# Designing a minibinder for aminodeoxychorismate/anthranilate synthase component 2

How can a small protein cover nonpolar side chains, pair with a backbone edge and accommodate nearby charges all at once? That is the problem posed by this site on bacterial aminodeoxychorismate/anthranilate synthase component 2. The starting binder, 74 residues long, meets it with a strand and two helices.

Target sequence: MPLLGICLGHQSIGYAFGGEVVRAERIMHGKVSPVEHDGKTIFAGLPNPFPAGRYHSLLVRPESLPSCLEVSARTAEGEIMGLRHRDYPVEGIQFHPESVLTPQGKRIFRNFLKHIRRKEHG

Starting binder: GEEEEEEIEREVERIMRENERVHRLAEELESRGEGEEYVIIRSRNYVILYSATYSEELMERHRKLFVEVIRRVL

A model of the two together, with the target as the first chain:
């Protein structure tokens, strides 16, 4: 079952697979960050980097990320902004695709749904 | 085709509206919270987990709920 976790949903993916969720050094209350990404799955075709709205006090800790998860997006400072499970169709994003501060946000959801449909025809 | 693209766009709009609703609810609550400050969007083909609270108590509750959902889809 394809799953997308957003903000605390993303953090819950990190936690569920053995990662750590820690307080961010910078608590974000409606701030914009450029997000760098790998151009795969939900990020296909998006500008790199793209601006994203952030509304969170916690982050998944990069140093203890379990080997079954890969980083799909981050800030230039190294804050994890996206995760992907290497085997299961499970992805997370820390930023808010629904925010007006994330102009490309609908594309995240569009890519997610299109990726599901490609698998259904395979 | 055109019908498939229209179905995808309708679903994108539904997901956007649900996430926006919960986002706004989370920003407007200063009290204990009278609604749900999370959403789980389900269909036959996918699950989306969204929560945006700054409350430490709700963070813990939402994480426990979401971990259970994640385990079920594995």
């Amino acid at each position: 079952m394809p799953l997308l976790g957003i903000c605390l949903g993303h953090q819950s993916i990190g936690y569920a697979f053995g990662g750590e969720v820690v307080r961010a050094e910078r608590i974000m209350h409606g701030k914009v960050s450029p997000v760098e990404h790998d151009g795969k799955t939900i990020f296909a075709g998006l500008p790199n980097p793209f601006p994203a709205g952030r509304y969170h006090s916690l982050l998944v800790r990069p140093e203890s990320l379990p080997s079954c998860l890969e980083v799909s997006a981050r800030t230039a400072e190294g804050e994890i902004m996206g995760l992907r499970h290497r085997d299961y169709p499970v992805e997370g994003i820390q930023f808010h695709p629904e925010s007006v501060l994330t102009p490309q946000g609908k594309r995240i959801f569009r890519n997610f749904l299109k990726h599901i449909r490609r698998k259904e025809h395979g | 085709g055109e019908e498939e693209e229209e179905e995808i766009e309708r679903e994108v709009e539904r997901i956007m509206r649900e996430n926006e609703r919960v986002h706004r609810l989370a920003e407007e609550l200063e009290s204990r919270g009278e609604g749900e400050e999370y959403v789980i969007i389900r269909s036959r083909n996918y699950v989306i987990l969204y929560s945006a609270t700054y409350s430490e108590e709700l963070m813990e509750r939402h994480r426990k709920l979401f971990v259970e959902v994640i385990r079920r889809v594995l």

All structures and binding changes here are computed, not measured in the lab. Each design makes substitutions in the reference, the best binder so far.

## Design 1

Binder E9 forms a salt bridge with target R110, S43 grazes target M1, and M59 rests on target L8 and L58. Where does a design with E to L at position 9, S to I at 43 and M to L at 59 land relative to the reference?

Prediction: Far below it. The binder cannot be placed reliably, so contacts offer no explanation.

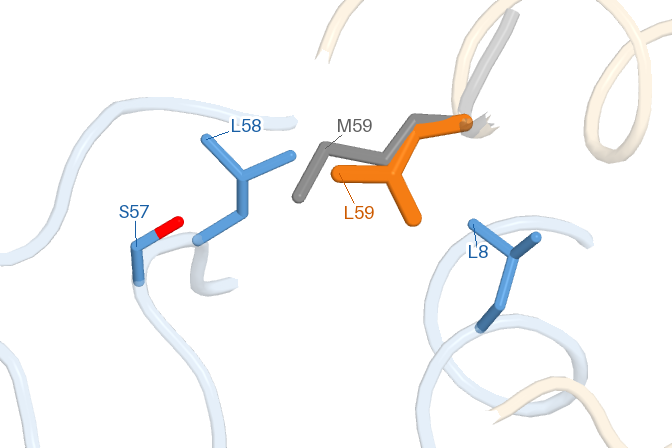
M to L at position 59 near target L8, S57 and L58, with the old side chain gray, the new orange and the target blue. In every panel, a dashed line is a polar contact in that particular model; a bond that most other predictions lack is treated as absent in the text.

## Design 2

Binder N19 touches target E98, while Y50 contacts target I6 and hydrogen-bonds to H96 and E98. True or false: N to L at position 19 with Y to F at 50 makes a weaker binder?

Prediction: False, it becomes stronger and is the new reference. L19 adds target F109, and F50 keeps the ring's contacts without the hydrogen bonds. Extra nonpolar burial may explain the gain, though neither substitution is tested alone.

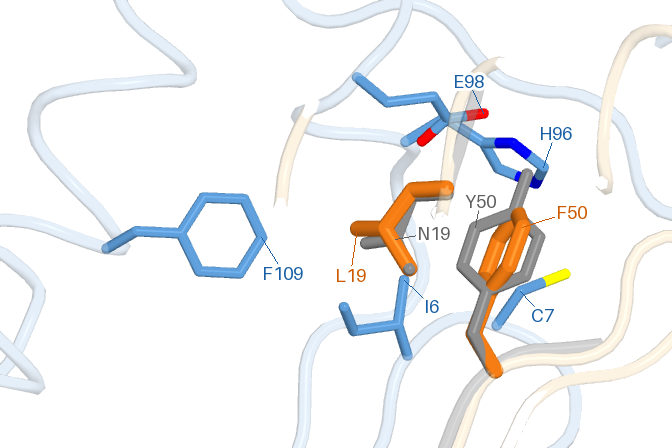
N to L at position 19 and Y to F at 50, near target I6, H96, E98 and F109.

## Design 3

Binder E2 has no lasting contact, N45 brushes target M1, P2 and I116, and V73 meets target M1 and L3. Do E to R at position 2, N to G at 45 and V to A at 73 sacrifice binding strength?

Prediction: No, strength is about preserved, and the reference stays. A73 loses target L3 but gains a backbone hydrogen bond with M1, perhaps an even trade.

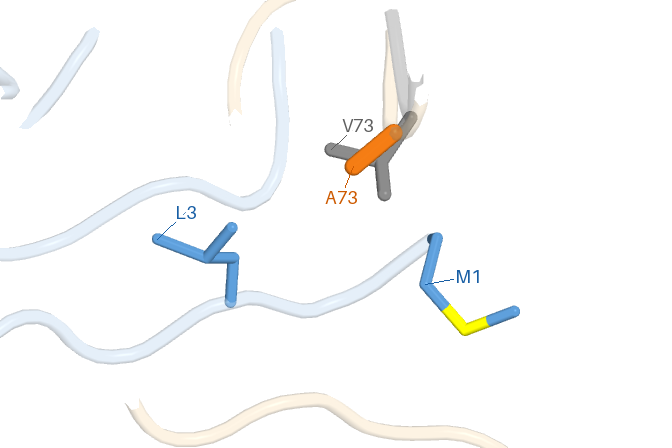
V to A at position 73, beside target M1 and L3.

## Design 4

Binder S51 lies against target L8, and V67 against target Y15 and A16. Do S to G at position 51 and V to L at 67 give a weaker or stronger partner?

Prediction: Weaker, it appears. G51 trades packing for a backbone hydrogen bond. L67 keeps its neighbors, but binder I70 loses target L3 and F17, suggesting that the larger leucine shifts the helix.

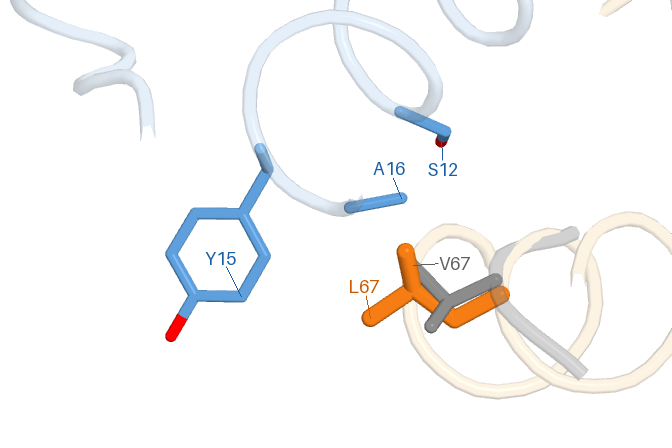
V to L at position 67, beside target S12, Y15 and A16.

## Design 5

Binder E9 pairs with target R110, and L19 touches target E98 and F109. Do E to W at position 9 and L to K at 19 render the binder less effective?

Prediction: Yes, far less effective. W9 lies on target K106 and R110. K19 forms a salt bridge with target E98 and exchanges F109 for I6. Partly burying a charge may cost more than the bridge returns.

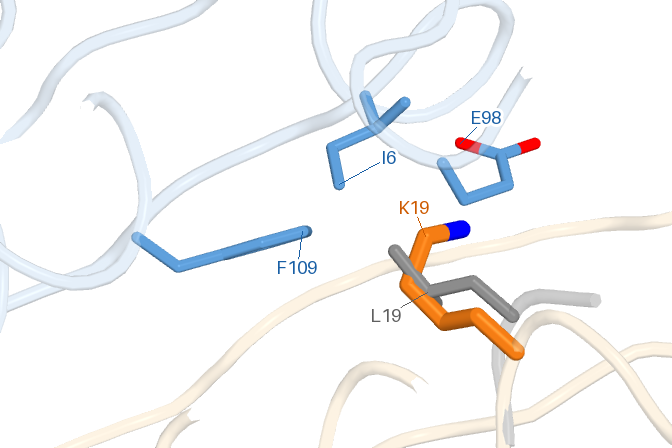
L to K at position 19, near target I6, E98 and F109.

## Design 6

Binder L19 meets target E98 and F109, loop residue N45 makes only glancing contact, and S51 touches target L8. Where do L to H at position 19, N to Q at 45 and S to V at 51 leave the design?

Prediction: Far below the reference. H19 and V51 keep those partners and Q45 reaches target E120, but the binder's strand loses packing at Y46 and I48, possibly because it sits less well.

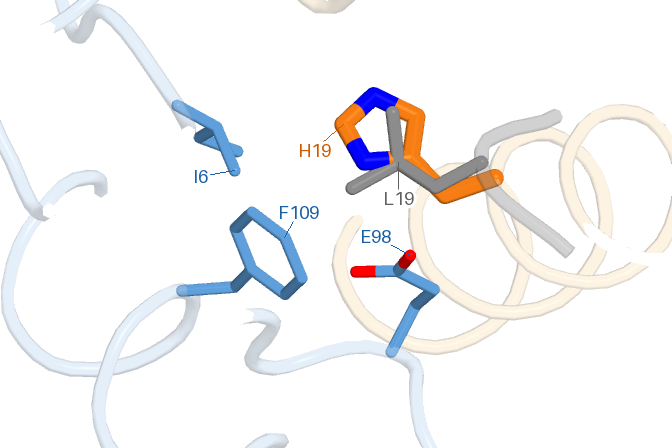
L to H at position 19, near target I6, E98 and F109.

## Design 7

Binder V12 nestles among target K106, F109 and R110, E56 pairs with target R23, and F66 covers target L8, G9 and S12. True or false: V to I at position 12, E to Y at 56 and F to H at 66 weaken binding?

Prediction: True, it weakens. I12 keeps its neighbors, but Y56 loses the salt bridge and the more polar H66 leaves target L8. Either loss could matter.

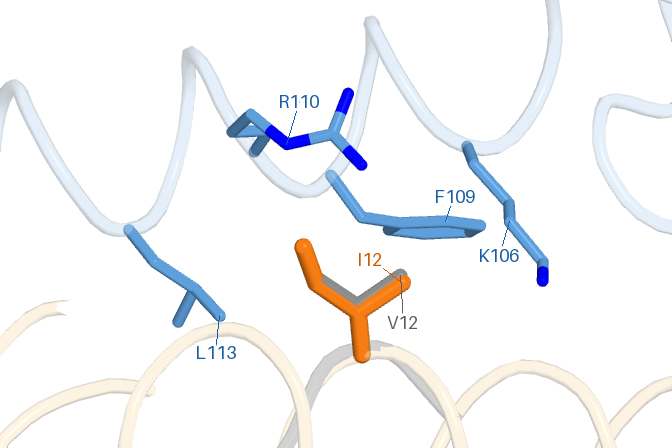
V to I at position 12, among target K106, F109 and R110.

## Design 8

Binder N45 skims the target just before the pairing strand, and S51 meets target L8 at that strand's far end. Do N to M at position 45 and S to V at 51 sacrifice binding strength?

Prediction: Yes, a great deal. M45 reaches target I116 and E120. V51 still touches target L8 while binder H62 loses it, hinting that branched valine crowds this spot.

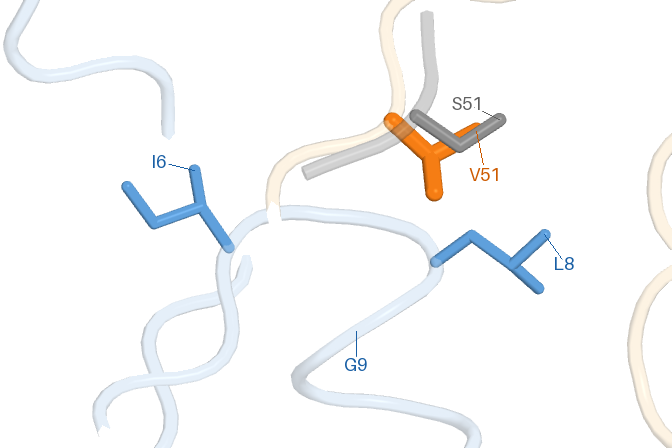
S to V at position 51, near target I6, L8 and G9.

## Design 9

Binder V47 pairs with the target backbone, F50 contacts target I6, H96 and E98, and F66 covers target L8, G9 and S12. Do V to I at position 47, F to V at 50 and F to T at 66 give a weaker or stronger partner?

Prediction: Much weaker, it appears. I47 preserves the pairing, but V50 only grazes target I6 and T66 retains just target S12. Removing both rings probably leaves gaps.

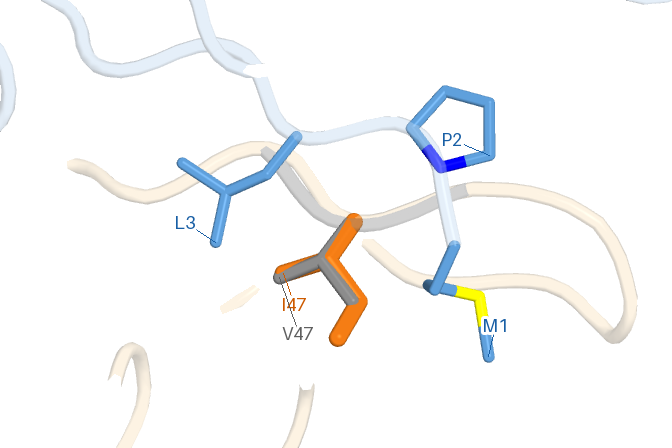
V to I at position 47, beside target M1, P2 and L3.

## Design 10

Binder I8 lies among target R110, L113, K114 and R117, N45 makes faint contact, and S51 touches target L8. Do I to L at position 8, N to Y at 45 and S to N at 51 render the binder less effective?

Prediction: Yes, far less effective. Positions 8 and 51 keep their partners and Y45 reaches target E120. Binder E7 loses its salt bridge and I48 loses target I6, suggesting a poorer overall fit.

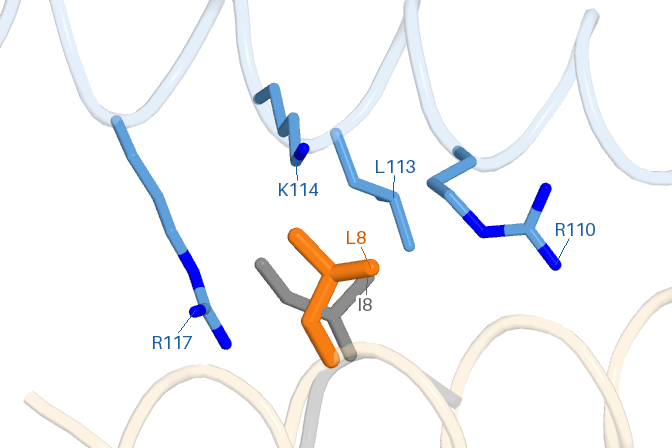
I to L at position 8, among target R110, L113, K114 and R117.

## Design 11

Binder E4 forms a salt bridge with target R117, and N45 brushes target M1, P2 and I116. Where does a design with E to V at position 4 and N to S at 45 land?

Prediction: On par with the reference, which stays. V4 still touches target R117, and S45 hydrogen-bonds to target E120. The salt bridge seems dispensable or compensated.

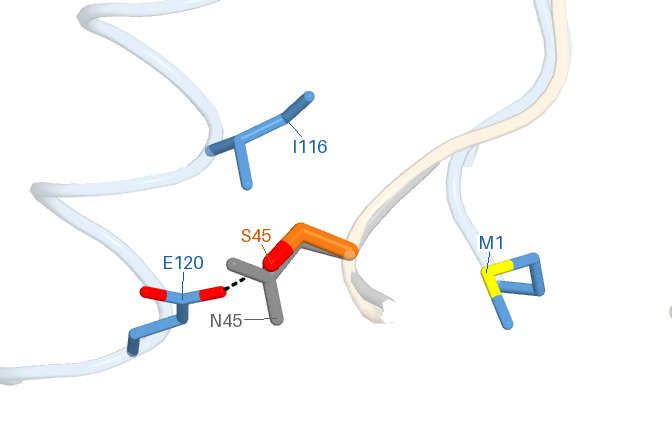
N to S at position 45, near target M1, I116 and E120.

## Design 12

Binder L19 touches target E98 and F109, and I70 sits among target L3, S12, I13, A16 and F17. True or false: L to Y at position 19 with I to Y at 70 weakens binding?

Prediction: True, greatly. Y19 loses target F109, while Y70 moves to target Y88 and V90 and hydrogen-bonds to the M1 backbone. Tyrosine is probably too bulky for the original niches.

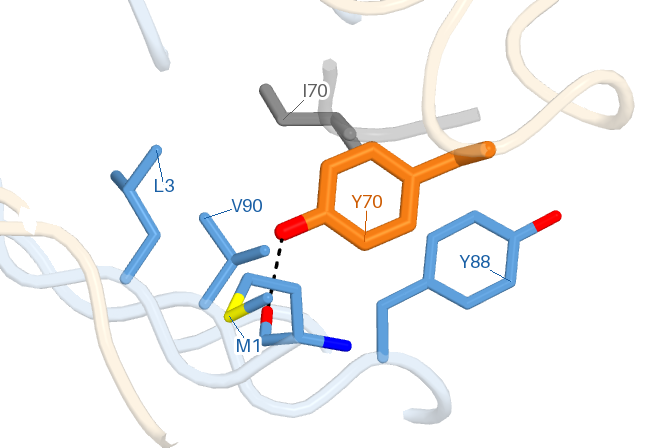
I to Y at position 70 near target M1, L3, Y88 and V90, with the old binder overlaid on the new pose.

## Design 13

Binder E9 pairs with target R110, S51 touches target L8, and terminal L74 meets target F17 and Y88. Do E to Y at position 9, S to F at 51 and L to E at 74 sacrifice binding strength?

Prediction: Yes, heavily. Y9 has no lasting contact. F51 and E74 keep their neighbors, but the ring may crowd the strand's end, and a charge likely suits aromatic surroundings poorly.

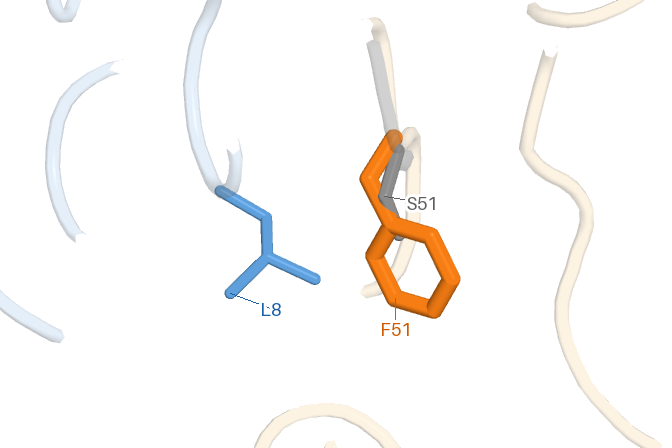
S to F at position 51, beside target L8.

## Design 14

Binder E20 touches target E98, N45 makes glancing contact, and R63 rests on target Y15. Do E to R at position 20, N to S at 45 and R to M at 63 give a weaker or stronger partner?

Prediction: Apparently neither, so the reference stays. R20 hydrogen-bonds to the target E98 backbone and S45 to target E120, while M63 adds target S12 and V21. These extra contacts bring no evident benefit.

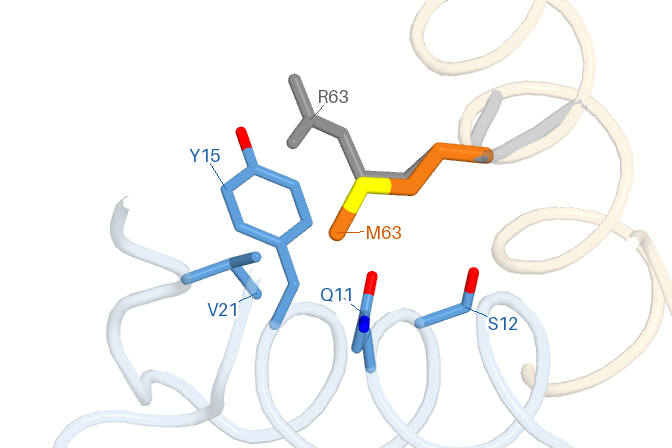
R to M at position 63, near target S12, Y15 and V21.

## Design 15

On the binder's first helix, E9, V12 and M16 together cover target E98, K106, F109 and R110. Do E to Y at position 9, V to Q at 12 and M to E at 16 render the binder less effective?

Prediction: Yes, less effective. Y9 disengages, Q12 trades its packing for a hydrogen bond to target R110, and E16 pairs with target K106. Polar links apparently cannot replace nonpolar cover around target F109.

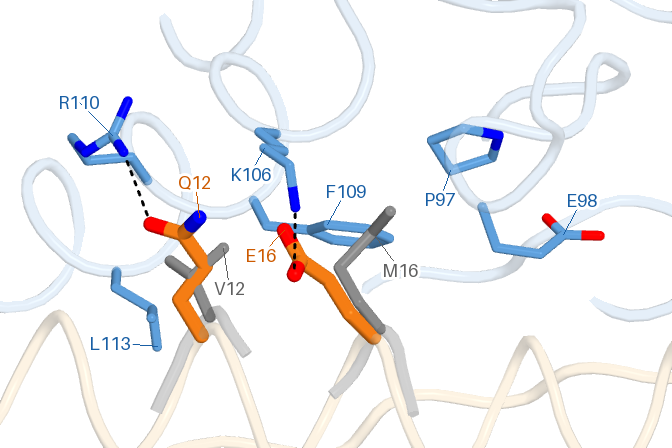
V to Q at position 12 and M to E at 16, near target E98, K106, F109 and R110.

## Design 16

Binder N45 skims the surface, while strand residue I48 fits against target I6, F109 and F112. Where do N to E at position 45 and I to Y at 48 leave the design?

Prediction: Far below the reference. Y48 abandons that cluster for target L4, probably for lack of room. E45 pairs with target R117 but may be repelled by nearby E120.

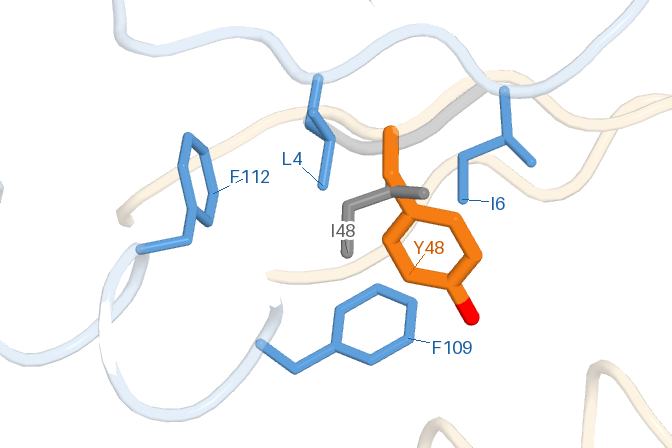
I to Y at position 48, near target L4, I6, F109 and F112.

## Design 17

Binder E9 pairs with target R110, loop residue E30 has no lasting contact, and V73 meets target M1 and L3. True or false: E to N at position 9, E to R at 30 and V to A at 73 weaken binding?

Prediction: False, binding strengthens, and this becomes the reference. N9 hydrogen-bonds to target R110, and A73 to the target M1 backbone. Since A73 also appears in the neutral design 3, positions 9 or 30 may contribute, but the contacts do not show how.

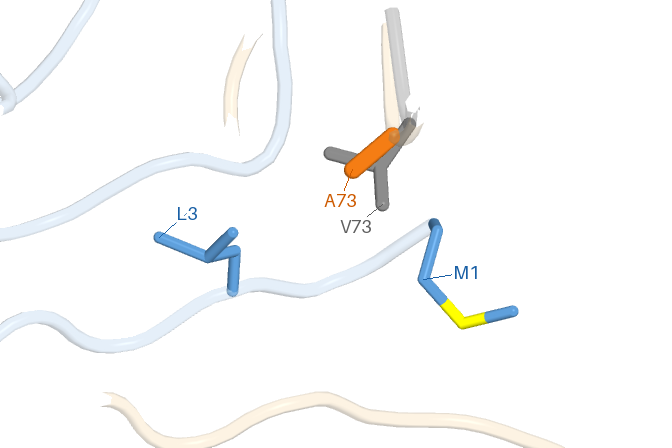
V to A at position 73, beside target M1 and L3.

## Design 18

Binder I8 touches target R110, L113, K114 and R117, E56 pairs with target R23, and L74 meets target F17 and Y88. Do I to V at position 8, E to R at 56 and L to K at 74 sacrifice binding strength?

Prediction: Yes, strength is lost. The shorter V8 misses target K114, R56 loses the salt bridge, and K74 brings a charge to the aromatic pair. Each could contribute.

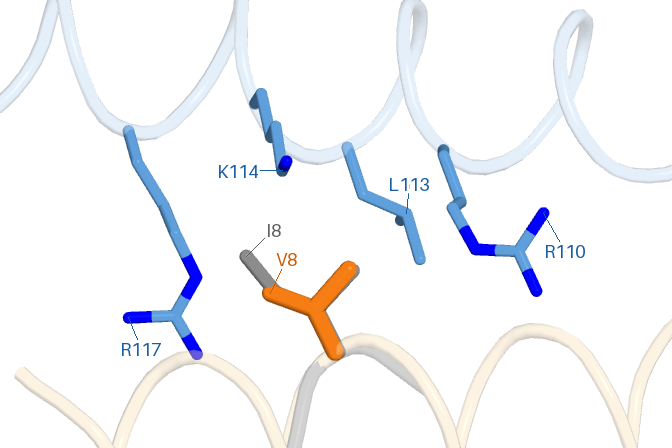
I to V at position 8, among target R110, L113, K114 and R117.

## Design 19

Binder A52 grazes target H96, and R63 rests on target S12 and Y15. Do A to V at position 52 and R to M at 63 give a weaker or stronger partner?

Prediction: Weaker, it appears. V52 still only grazes target H96, and M63 adds target V21. Because design 14 tolerates M63, valine may strain the loop, though the contacts leave this unresolved.

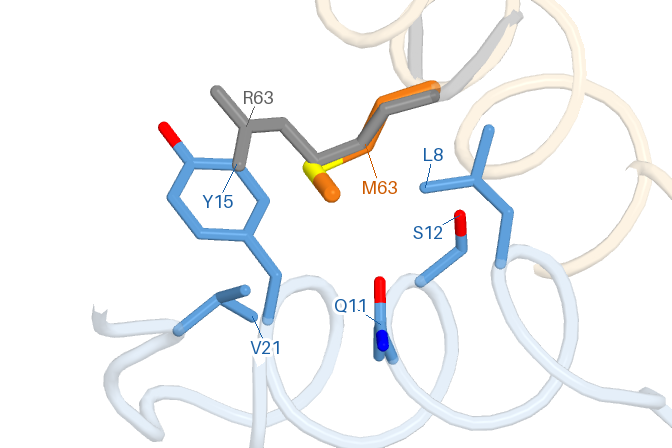
R to M at position 63, near target S12, Y15 and V21.

## What does this target want from a binder?

The best is design 17, predicted to bind far better than the start. It carries L19 and F50 from design 2, plus N9, R30 and A73.

Final binder: GEEEEEEINREVERIMRELERVHRLAEELRSRGEGEEYVIIRSRNYVILFSATYSEELMERHRKLFVEVIRRAL

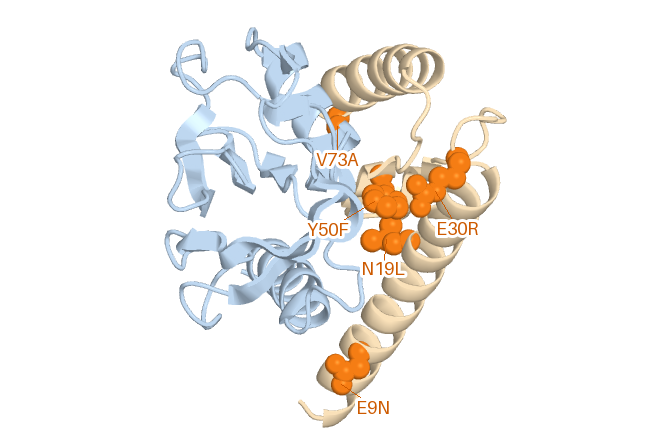
The final complex, with the target pale blue, the binder pale orange and side chains that differ from the start as orange spheres.

The predictions favor a binder strand whose V47 and L49 pair with the target backbone, flanked by closely fitting nonpolar side chains. On one side, binder V12, M16, L19 and I48 surround target F109, with I8 on target L113 and the F50 ring on target I6 and H96. On the other, binder F66, V67, I70 and L74 cover the target helix from L8 to F17.

At the edges, they favor serine at binder position 51, small residues at 45 and 52, an acid at 56 facing target R23, and a polar residue at 9 facing target R110. They disfavor tyrosine at 19, 48 or 70, polar or charged replacements in the nonpolar patches, and shrinking the rings at 50 and 66. Because every design combines substitutions, these preferences remain inferences.